Interviewer: The target is ribonuclease H from a Lachnospiraceae bacterium: MSDIFKVNVYIETDNGSRKKLYRGFGAAVEYIRKNKQRESRIVSGVCYGTWNLAYILALTGALNLLKSPCIVTIYSDNEHVCDSISSGRVNDWRRNGWRTAKGEPIANTEEWRELYKALSNHELHYMHSTGKSAYSVEIQDAIKEVRNKGGYYQQAFCDSRG

The starting nanobody, numbered sequentially like the target, is: QVQLVESGGGLVQAGGSLRLSCAASGRTSSIYAMGWFRQAPGKEREFVAAIKWDGDNTYYADSVKGRFTISRDNAKNTVYLQMNSLKPEDTAVYYCAAGIGFGFENREESYNYWGQGTQVTVSS

Backbone model:
Amino acid sequence: MSDIFKVNVYIETDNGSRKKLYRGFGAAVEYIRKNKQRESRIVSGVCYGTWNLAYILALTGALNLLKSPCIVTIYSDNEHVCDSISSGRVNDWRRNGWRTAKGEPIANTEEWRELYKALSNHELHYMHSTGKSAYSVEIQDAIKEVRNKGGYYQQAFCDSRG
Amino acid sequence: QVQLVESGGGLVQAGGSLRLSCAASGRTSSIYAMGWFRQAPGKEREFVAAIKWDGDNTYYADSVKGRFTISRDNAKNTVYLQMNSLKPEDTAVYYCAAGIGFGFENREESYNYWGQGTQVTVSS
Repeated sequence: MSDIFKVNVYIETDNGSRKKLYRGFGAAVEYIRKNKQRESRIVSGVCYGTWNLAYILALTGALNLLKSPCIVTIYSDNEHVCDSISSGRVNDWRRNGWRTAKGEPIANTEEWRELYKALSNHELHYMHSTGKSAYSVEIQDAIKEVRNKGGYYQQAFCDSRG
Repeated sequence: QVQLVESGGGLVQAGGSLRLSCAASGRTSSIYAMGWFRQAPGKEREFVAAIKWDGDNTYYADSVKGRFTISRDNAKNTVYLQMNSLKPEDTAVYYCAAGIGFGFENREESYNYWGQGTQVTVSS
């Protein structure tokens, strides 16, 4: 597969509460080149929302950095978001007008629509992560920086280059 | 859960034609693509053809382009593989596969559900 990069995506937030609150999120996108050199980029942002919303935004931001189809492994502790992707639930939602089985709009409908677009050109794998990654300090520093610059900041996906 | 049942395999003379069918049942709304793979004795399983579940995008291995056609009947949740101009090299067990979530049509790793396989034998 000379035309398809393998990338690892590591996602973190600065607050694990399930409640809606002001929180930071970030992701590291790690490219492994053919010469085994690792290149990485960080995205970060803030939102007022749940833990799930923050993960959706982080993953969308990370995937939007990719300029061509990739084989993507997502390392995350958010089982809801990742299971929704890997189980095919996102495809069910899309085909059912982004509604639950009961006919109610799903939570975070617009954010899921944008994530669906970002997912569509890639092969995706999910790895449940129980610990911090090699990028954890860099991600948390990027989150701290974006929180300090402006306080409240919703639905922006910024390319962080350090 | 998705279940896949292949049919239409058999013995055919070189130059002949055969049509394979794969009926999907269960949670079919989660499928993004369906495809066919084949495995000859002593060889690794290889990609043959795939079709996206939405739209008309089709994908073919170079070895079958121009001879095989994949199509879909959405009302029946069924895909077909029309195999024309068959060669002895096409002899294999043909497997139907369905991909859930997101993946690439020509990669075995992108497919989550597999049929039991149907034998196609092309005699000289």

Designer: All structures and binding outcomes here are computed predictions, not measurements.

Interviewer: The first trial is Y32R in CDR1, where the binder's tyrosine grazes the target's Asn91 and Arg95. What happens?

Designer: It ranks better and becomes the parent. Arg32 only brushes those same residues, so the contacts leave the gain unexplained.

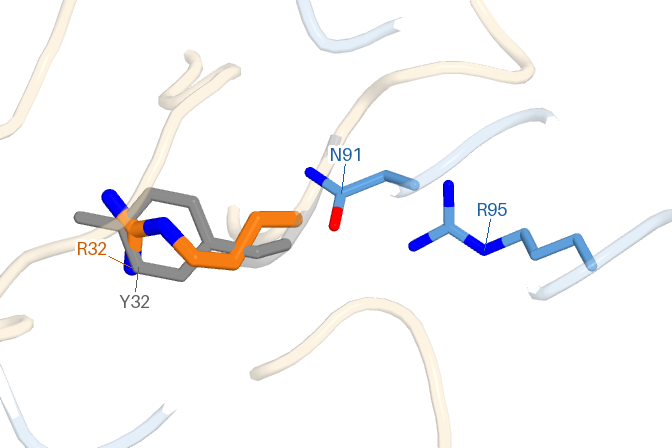
Y32R near the target's Asn91 and Arg95, with the old side chain gray, the new one orange and target residues blue. In every panel, a dashed line is a polar contact in that particular model; the description keeps to bonds found in a majority of the models.

Interviewer: What about G103S with R107V in CDR3? Gly103 skims the target's His122 and Glu123, while Arg107 rests against Ile71 and Glu123, forming a salt bridge with the latter.

Designer: The calculation strongly disfavors the pair and yields no reliable pose. Losing the salt bridge or the glycine's flexibility could be responsible.

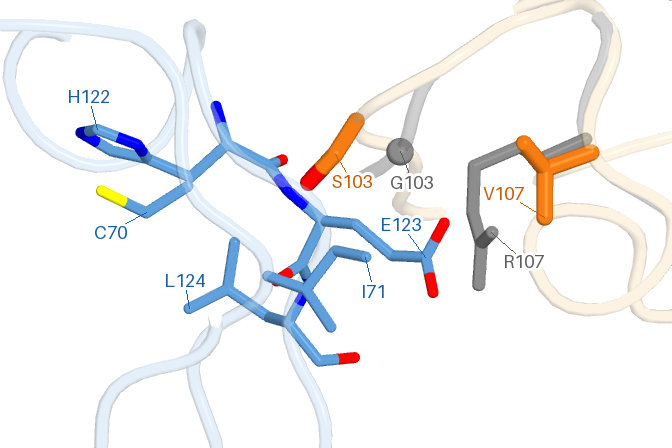
G103S and R107V overlaid on the parent's pose, near the target's Ile71, His122 and Glu123.

Interviewer: And D54E with S110A? Asp54 in CDR2 forms salt bridges with the target's Arg94 and Arg95; Ser110 in CDR3 hydrogen-bonds to its Glu123.

Designer: They are predicted to be neutral, so the parent stays. Glu54 keeps both bridges. Ala110 loses the hydrogen bond, perhaps offset by new ones from the binder's Arg32 to the target's Tyr116 and from the binder's Phe104 backbone to Glu123.

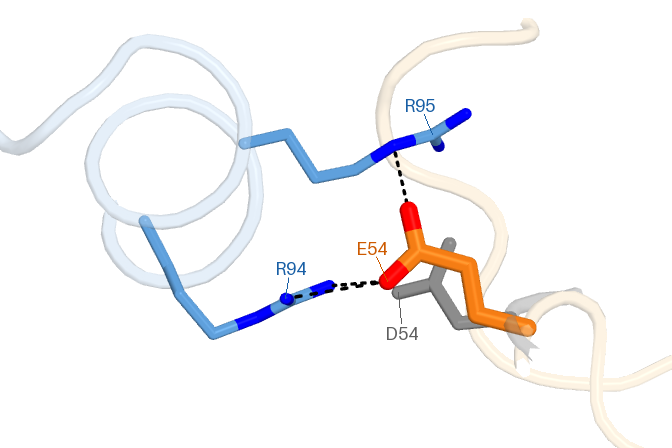
D54E beside the target's Arg94 and Arg95.

Interviewer: Next come W53Q in CDR2 and G101E in CDR3. Trp53 lightly touches the target's Arg95, and Gly101 its Ile85 and Asn91.

Designer: The predicted effect is strongly negative, although Gln53 now lies against Arg95 and Glu101 against the target's Ser86. Confining a charge there may be costly, but either mutation could be at fault.

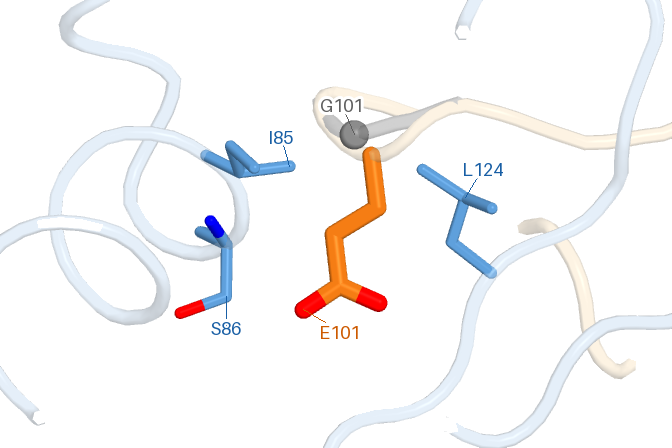
G101E near the target's Ile85, Ser86 and Leu124.

Interviewer: How does S110A fare alone, given the serine's hydrogen bond to the target's Glu123?

Designer: It ranks about the same and is not kept. Ala110 makes no lasting contact, but the binder's Arg32 and Phe104 gain the same bonds as before, possibly compensating.

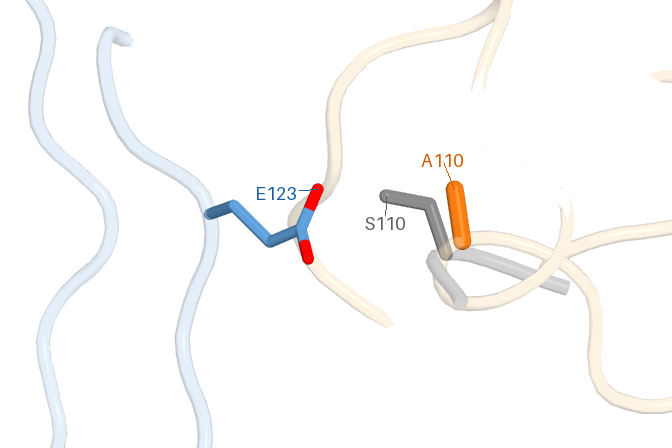
S110A near the target's Glu123.

Interviewer: Take S30R with F102Y. Ser30 in CDR1 meets the target's Gly88 and bonds through its backbone to Asp92. Phe102 in CDR3 nestles among the target's Ile85, Tyr116, Leu119, Ser120 and Leu124.

Designer: Together they rank far worse. Tyr102 keeps those neighbors. Arg30 pairs with Asp92 but approaches the target's like-charged Arg89, while the binder's Arg27 loses its bonds to Ser87 and Asp92, and Ser110 its bond to Glu123. Crowded positive charges or the added hydroxyl may be responsible.

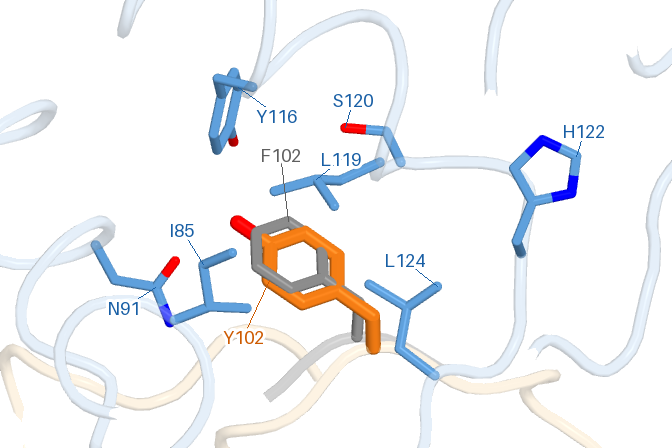
F102Y among the target's Ile85, Tyr116, Leu119, Ser120 and Leu124.

Interviewer: What of I100V with N112Q in CDR3? Ile100 leans on the target's Ser87, and Asn112 has no stable contact.

Designer: The calculation favors them, and both enter the parent. Val100 touches the target's Ser87 and Gly88 and bonds through its backbone to Asn91; Gln112 stays unengaged. A smaller side chain may let the loop settle closer, though neither mutation is isolated.

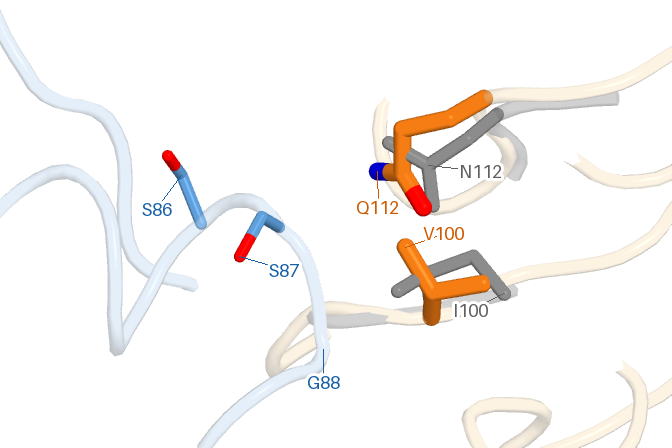
I100V and N112Q, with the target's Ser86, Ser87 and Gly88.

Interviewer: Now F102I and S110T. Phe102 occupies the target's pocket between Ile85 and Leu124, and Ser110 bonds to its Glu123.

Designer: This is predicted to be strongly deleterious. Ile102 retains Leu119 and Leu124 but loses Ile85, Tyr116 and Ser120, and Thr110 scarcely reaches Glu123. An underfilled pocket is plausible, though the threonine may contribute.

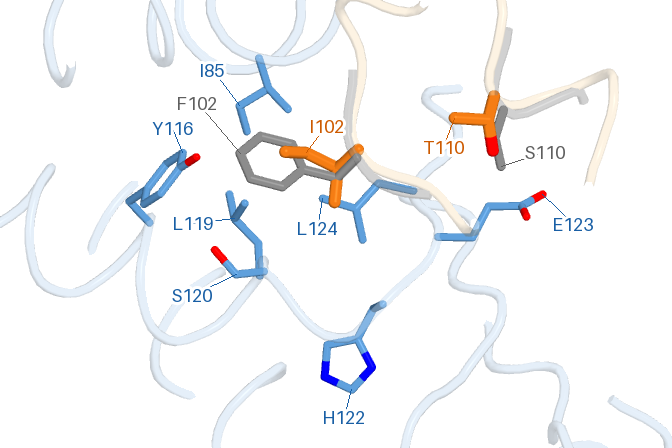
F102I and S110T near the target's Tyr116, Leu119, Glu123 and Leu124.

Interviewer: And G101S with S110A? Gly101 brushes the target's Ile85 and Ser86, while Ser110 has its bond to Glu123.

Designer: The ranking hardly moves, so the parent stands. Ser101 bonds to the backbone of Ile85 and rests on Ser86, but Ala110 gives up its bond, as does the binder's Gly103 with the target's His122. Gains and losses may cancel.

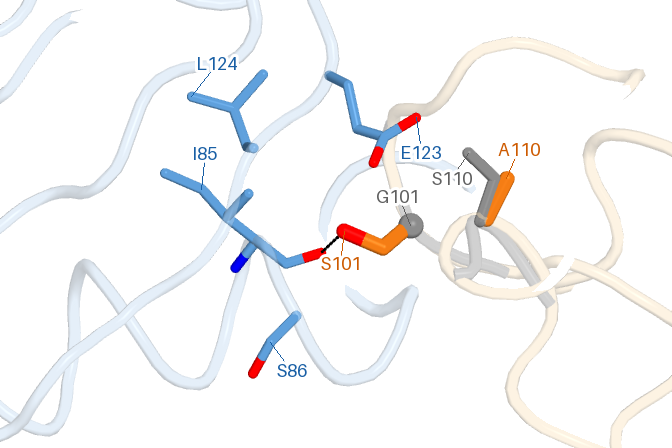
G101S and S110A near the target's Ile85, Ser86 and Glu123.

Interviewer: Suppose G99M accompanies S110A. Gly99 in CDR3 makes no persistent contact, unlike Ser110 with the target's Glu123.

Designer: The predicted effect is positive, and both carry forward. Ala110 sits against Glu123. The binder's Arg32 engages the target's Asn91 and Tyr116, and Phe104 bonds to Glu123, while Val100 and Gly103 lose backbone bonds. Met99 makes no steady target contact. It might brace the loop, but S110A alone was neutral only on an earlier parent, so the credit is uncertain.

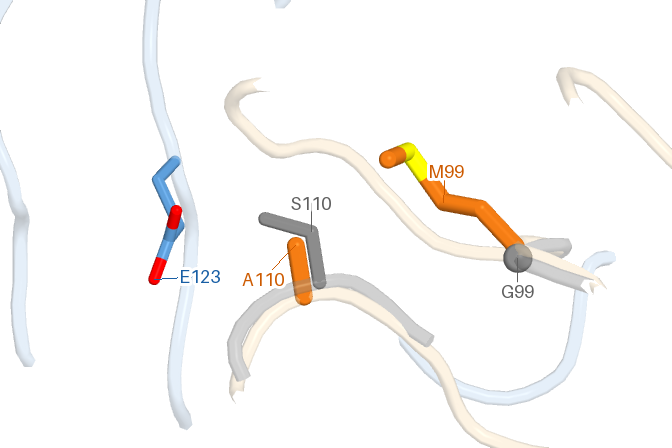
G99M and S110A, with the target's Glu123.

Interviewer: What does F102L do? The ring contacts the target's Ile85, Tyr116, Leu119, Ser120 and Leu124.

Designer: It ranks far worse. Like isoleucine, leucine keeps only Leu119 and Leu124, including a backbone bond to the latter. Hydrophobicity seems insufficient without the ring's reach.

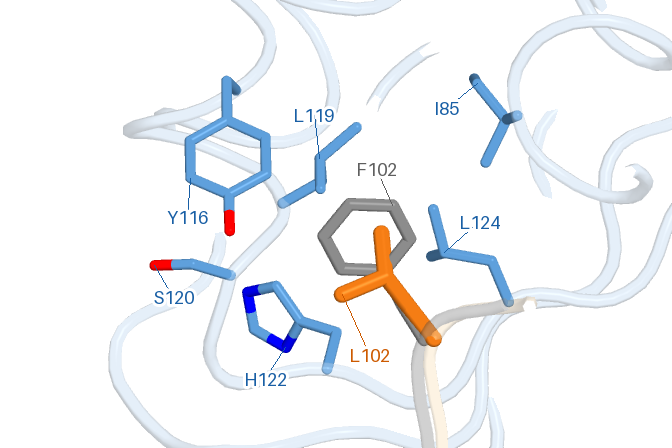
F102L among the target's Ile85, Tyr116, Leu119, Ser120 and Leu124.

Interviewer: And F104N? This CDR3 phenylalanine covers the target's Met1, Ile4, Pro69, Cys70, Ile71, His122 and Glu123.

Designer: It is heavily disfavored by the calculation. Asn104 merely grazes Glu123, and the binder's Arg107 loses Ile71. A small polar group probably cannot cover this largely nonpolar patch.

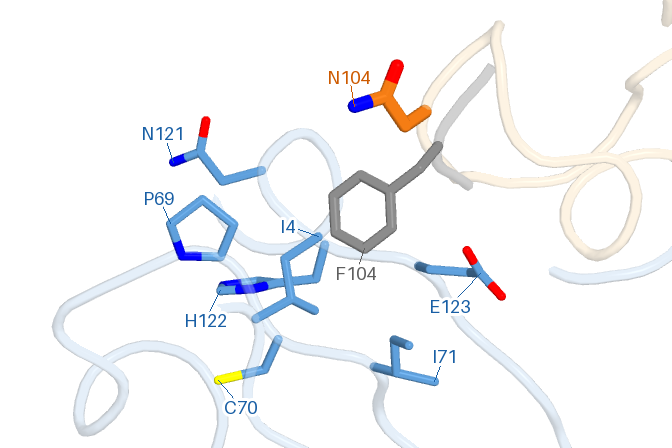
F104N near the target's Ile4, Pro69, Ile71, His122 and Glu123.

Interviewer: How about F102Y alone, in the target's pocket lined by Ile85, Tyr116, Leu119, Ser120 and Leu124?

Designer: The predicted effect is negative. Tyr102 keeps most contacts but loses Ser120, and the binder's Arg32 loses its bond to Tyr116. The pocket apparently accommodates a hydroxyl poorly.

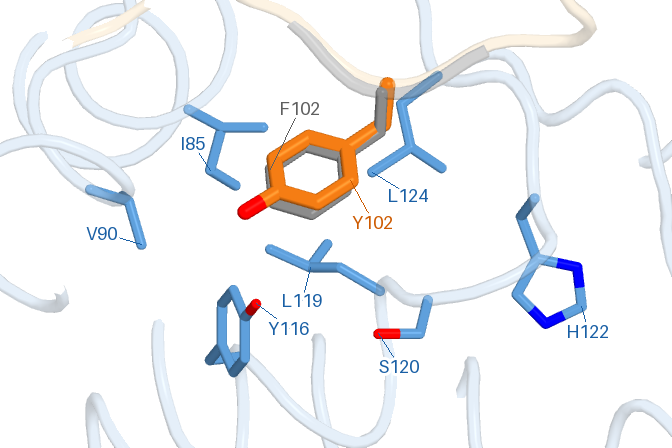
F102Y surrounded by the target's Ile85, Tyr116, Leu119, Ser120 and Leu124.

Interviewer: Consider R32K. Arg32 lies against the target's Asn91 and hydrogen-bonds to its Tyr116.

Designer: That ranks much worse. Lys32 holds no consistent contact, and the pose shifts. Since the charge is preserved, arginine's length and broad hydrogen-bonding tip probably matter.

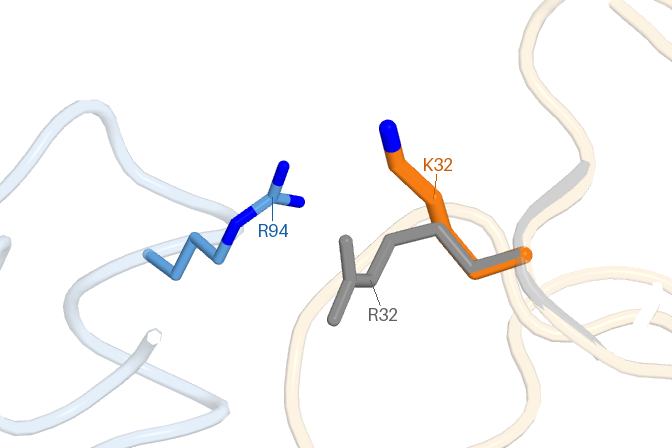
R32K near the target's Arg94, with the old binder overlaid on the new pose.

Interviewer: And R107K, where the arginine rests on the target's Ile71 and forms a salt bridge with Glu123?

Designer: It is predicted to be highly deleterious. Lys107 hardly meets Glu123, and the binder's Phe104 loses its backbone bond there. Arginine's flat end seems better able to combine packing with charge pairing.

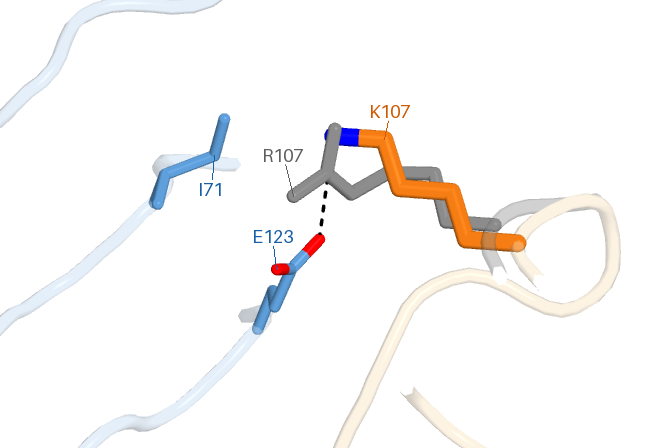
R107K beside the target's Ile71 and Glu123.

Interviewer: What about S29F with F104V? Ser29 in CDR1 hydrogen-bonds to the target's Asp92 and, through its backbone, Arg95. Phe104 covers the target's patch around Ile71.

Designer: The calculation strongly disfavors them, and no dependable pose emerges. Valine may be too small, as asparagine seemed to be, but removing the serine's hydroxyl could also hurt.

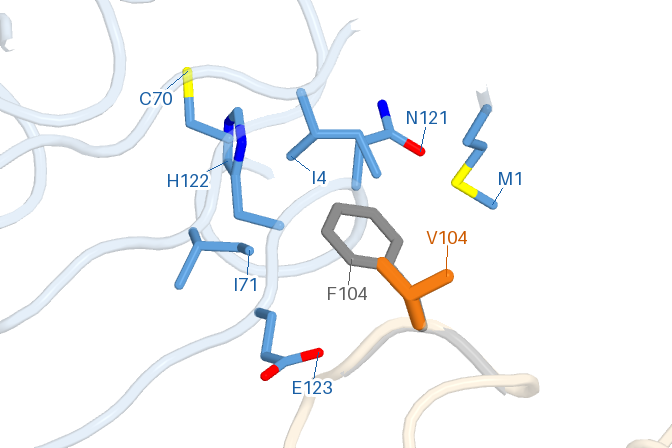
F104V overlaid on the parent's pose, near the target's Ile4, Ile71 and His122.

Interviewer: Then R27K in CDR1? Arg27 bonds to the backbone of the target's Ser87 and pairs with its Asp92.

Designer: It is predicted to be neutral and is not adopted. Lys27 loses both interactions and only skims Asp92, suggesting they contribute little.

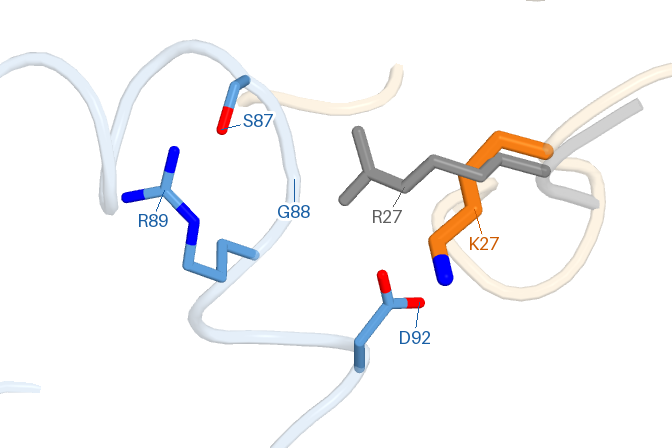
R27K near the target's Ser87, Gly88, Arg89 and Asp92.

Interviewer: And S30T? Ser30 touches the target's Gly88 and makes backbone bonds to its Asn91 and Asp92.

Designer: It ranks about level, leaving the parent unchanged. Thr30 keeps Gly88 and Asn91 but loses the Asp92 bond; the extra methyl appears tolerable.

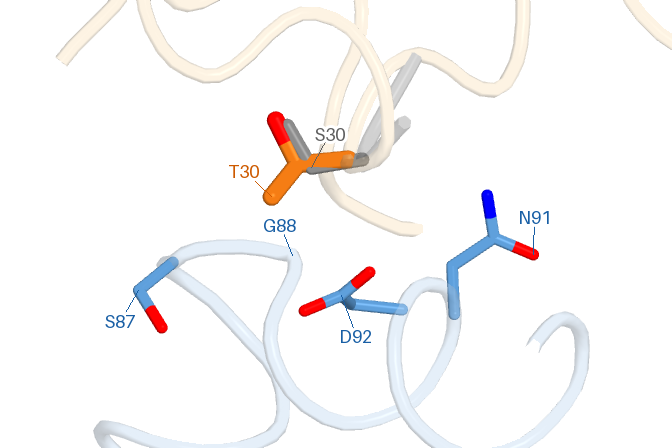
S30T near the target's Gly88, Asn91 and Asp92.

Interviewer: Which design is best overall?

Designer: The one carrying Y32R, G99M, I100V, S110A and N112Q. It ranks far better than the start, with a confidently predicted interface: QVQLVESGGGLVQAGGSLRLSCAASGRTSSIRAMGWFRQAPGKEREFVAAIKWDGDNTYYADSVKGRFTISRDNAKNTVYLQMNSLKPEDTAVYYCAAMVGFGFENREEAYQYWGQGTQVTVSS

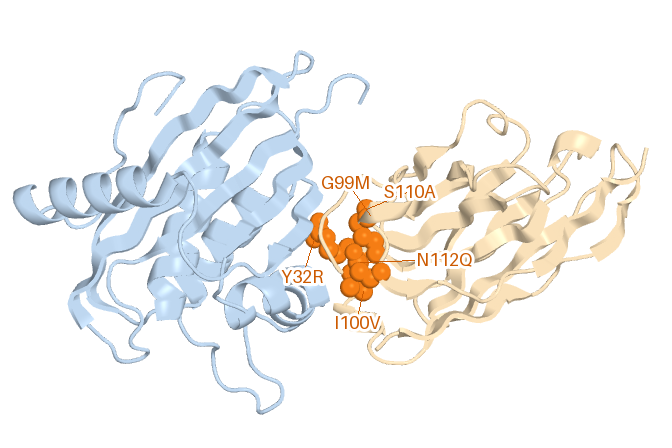
The final complex, with the target pale blue, the binder pale orange and side chains that differ from the start as orange spheres.

Interviewer: What does this target want from a binder?

Designer: The predictions favor phenylalanine at binder position 102, filling the pocket between the target's helices and its Leu124 strand, and at 104, covering the patch around Ile4 and Ile71. They favor arginine at 32, reaching the target's Asn91 and Tyr116, and at 107, meeting Ile71 and Glu123.

Elsewhere they allow more freedom: either acid at 54 facing the target's Arg94 and Arg95, serine or threonine at 30, arginine or lysine at 27, and serine or alanine at 110. Met99, Val100 and Gln112 are favored only as parts of pairs.

The changes to avoid, by these predictions, are leucine or tyrosine at 102, a small polar residue at 104, and lysine at 32 or 107. At those positions, shape appears to matter as much as charge or hydrophobicity.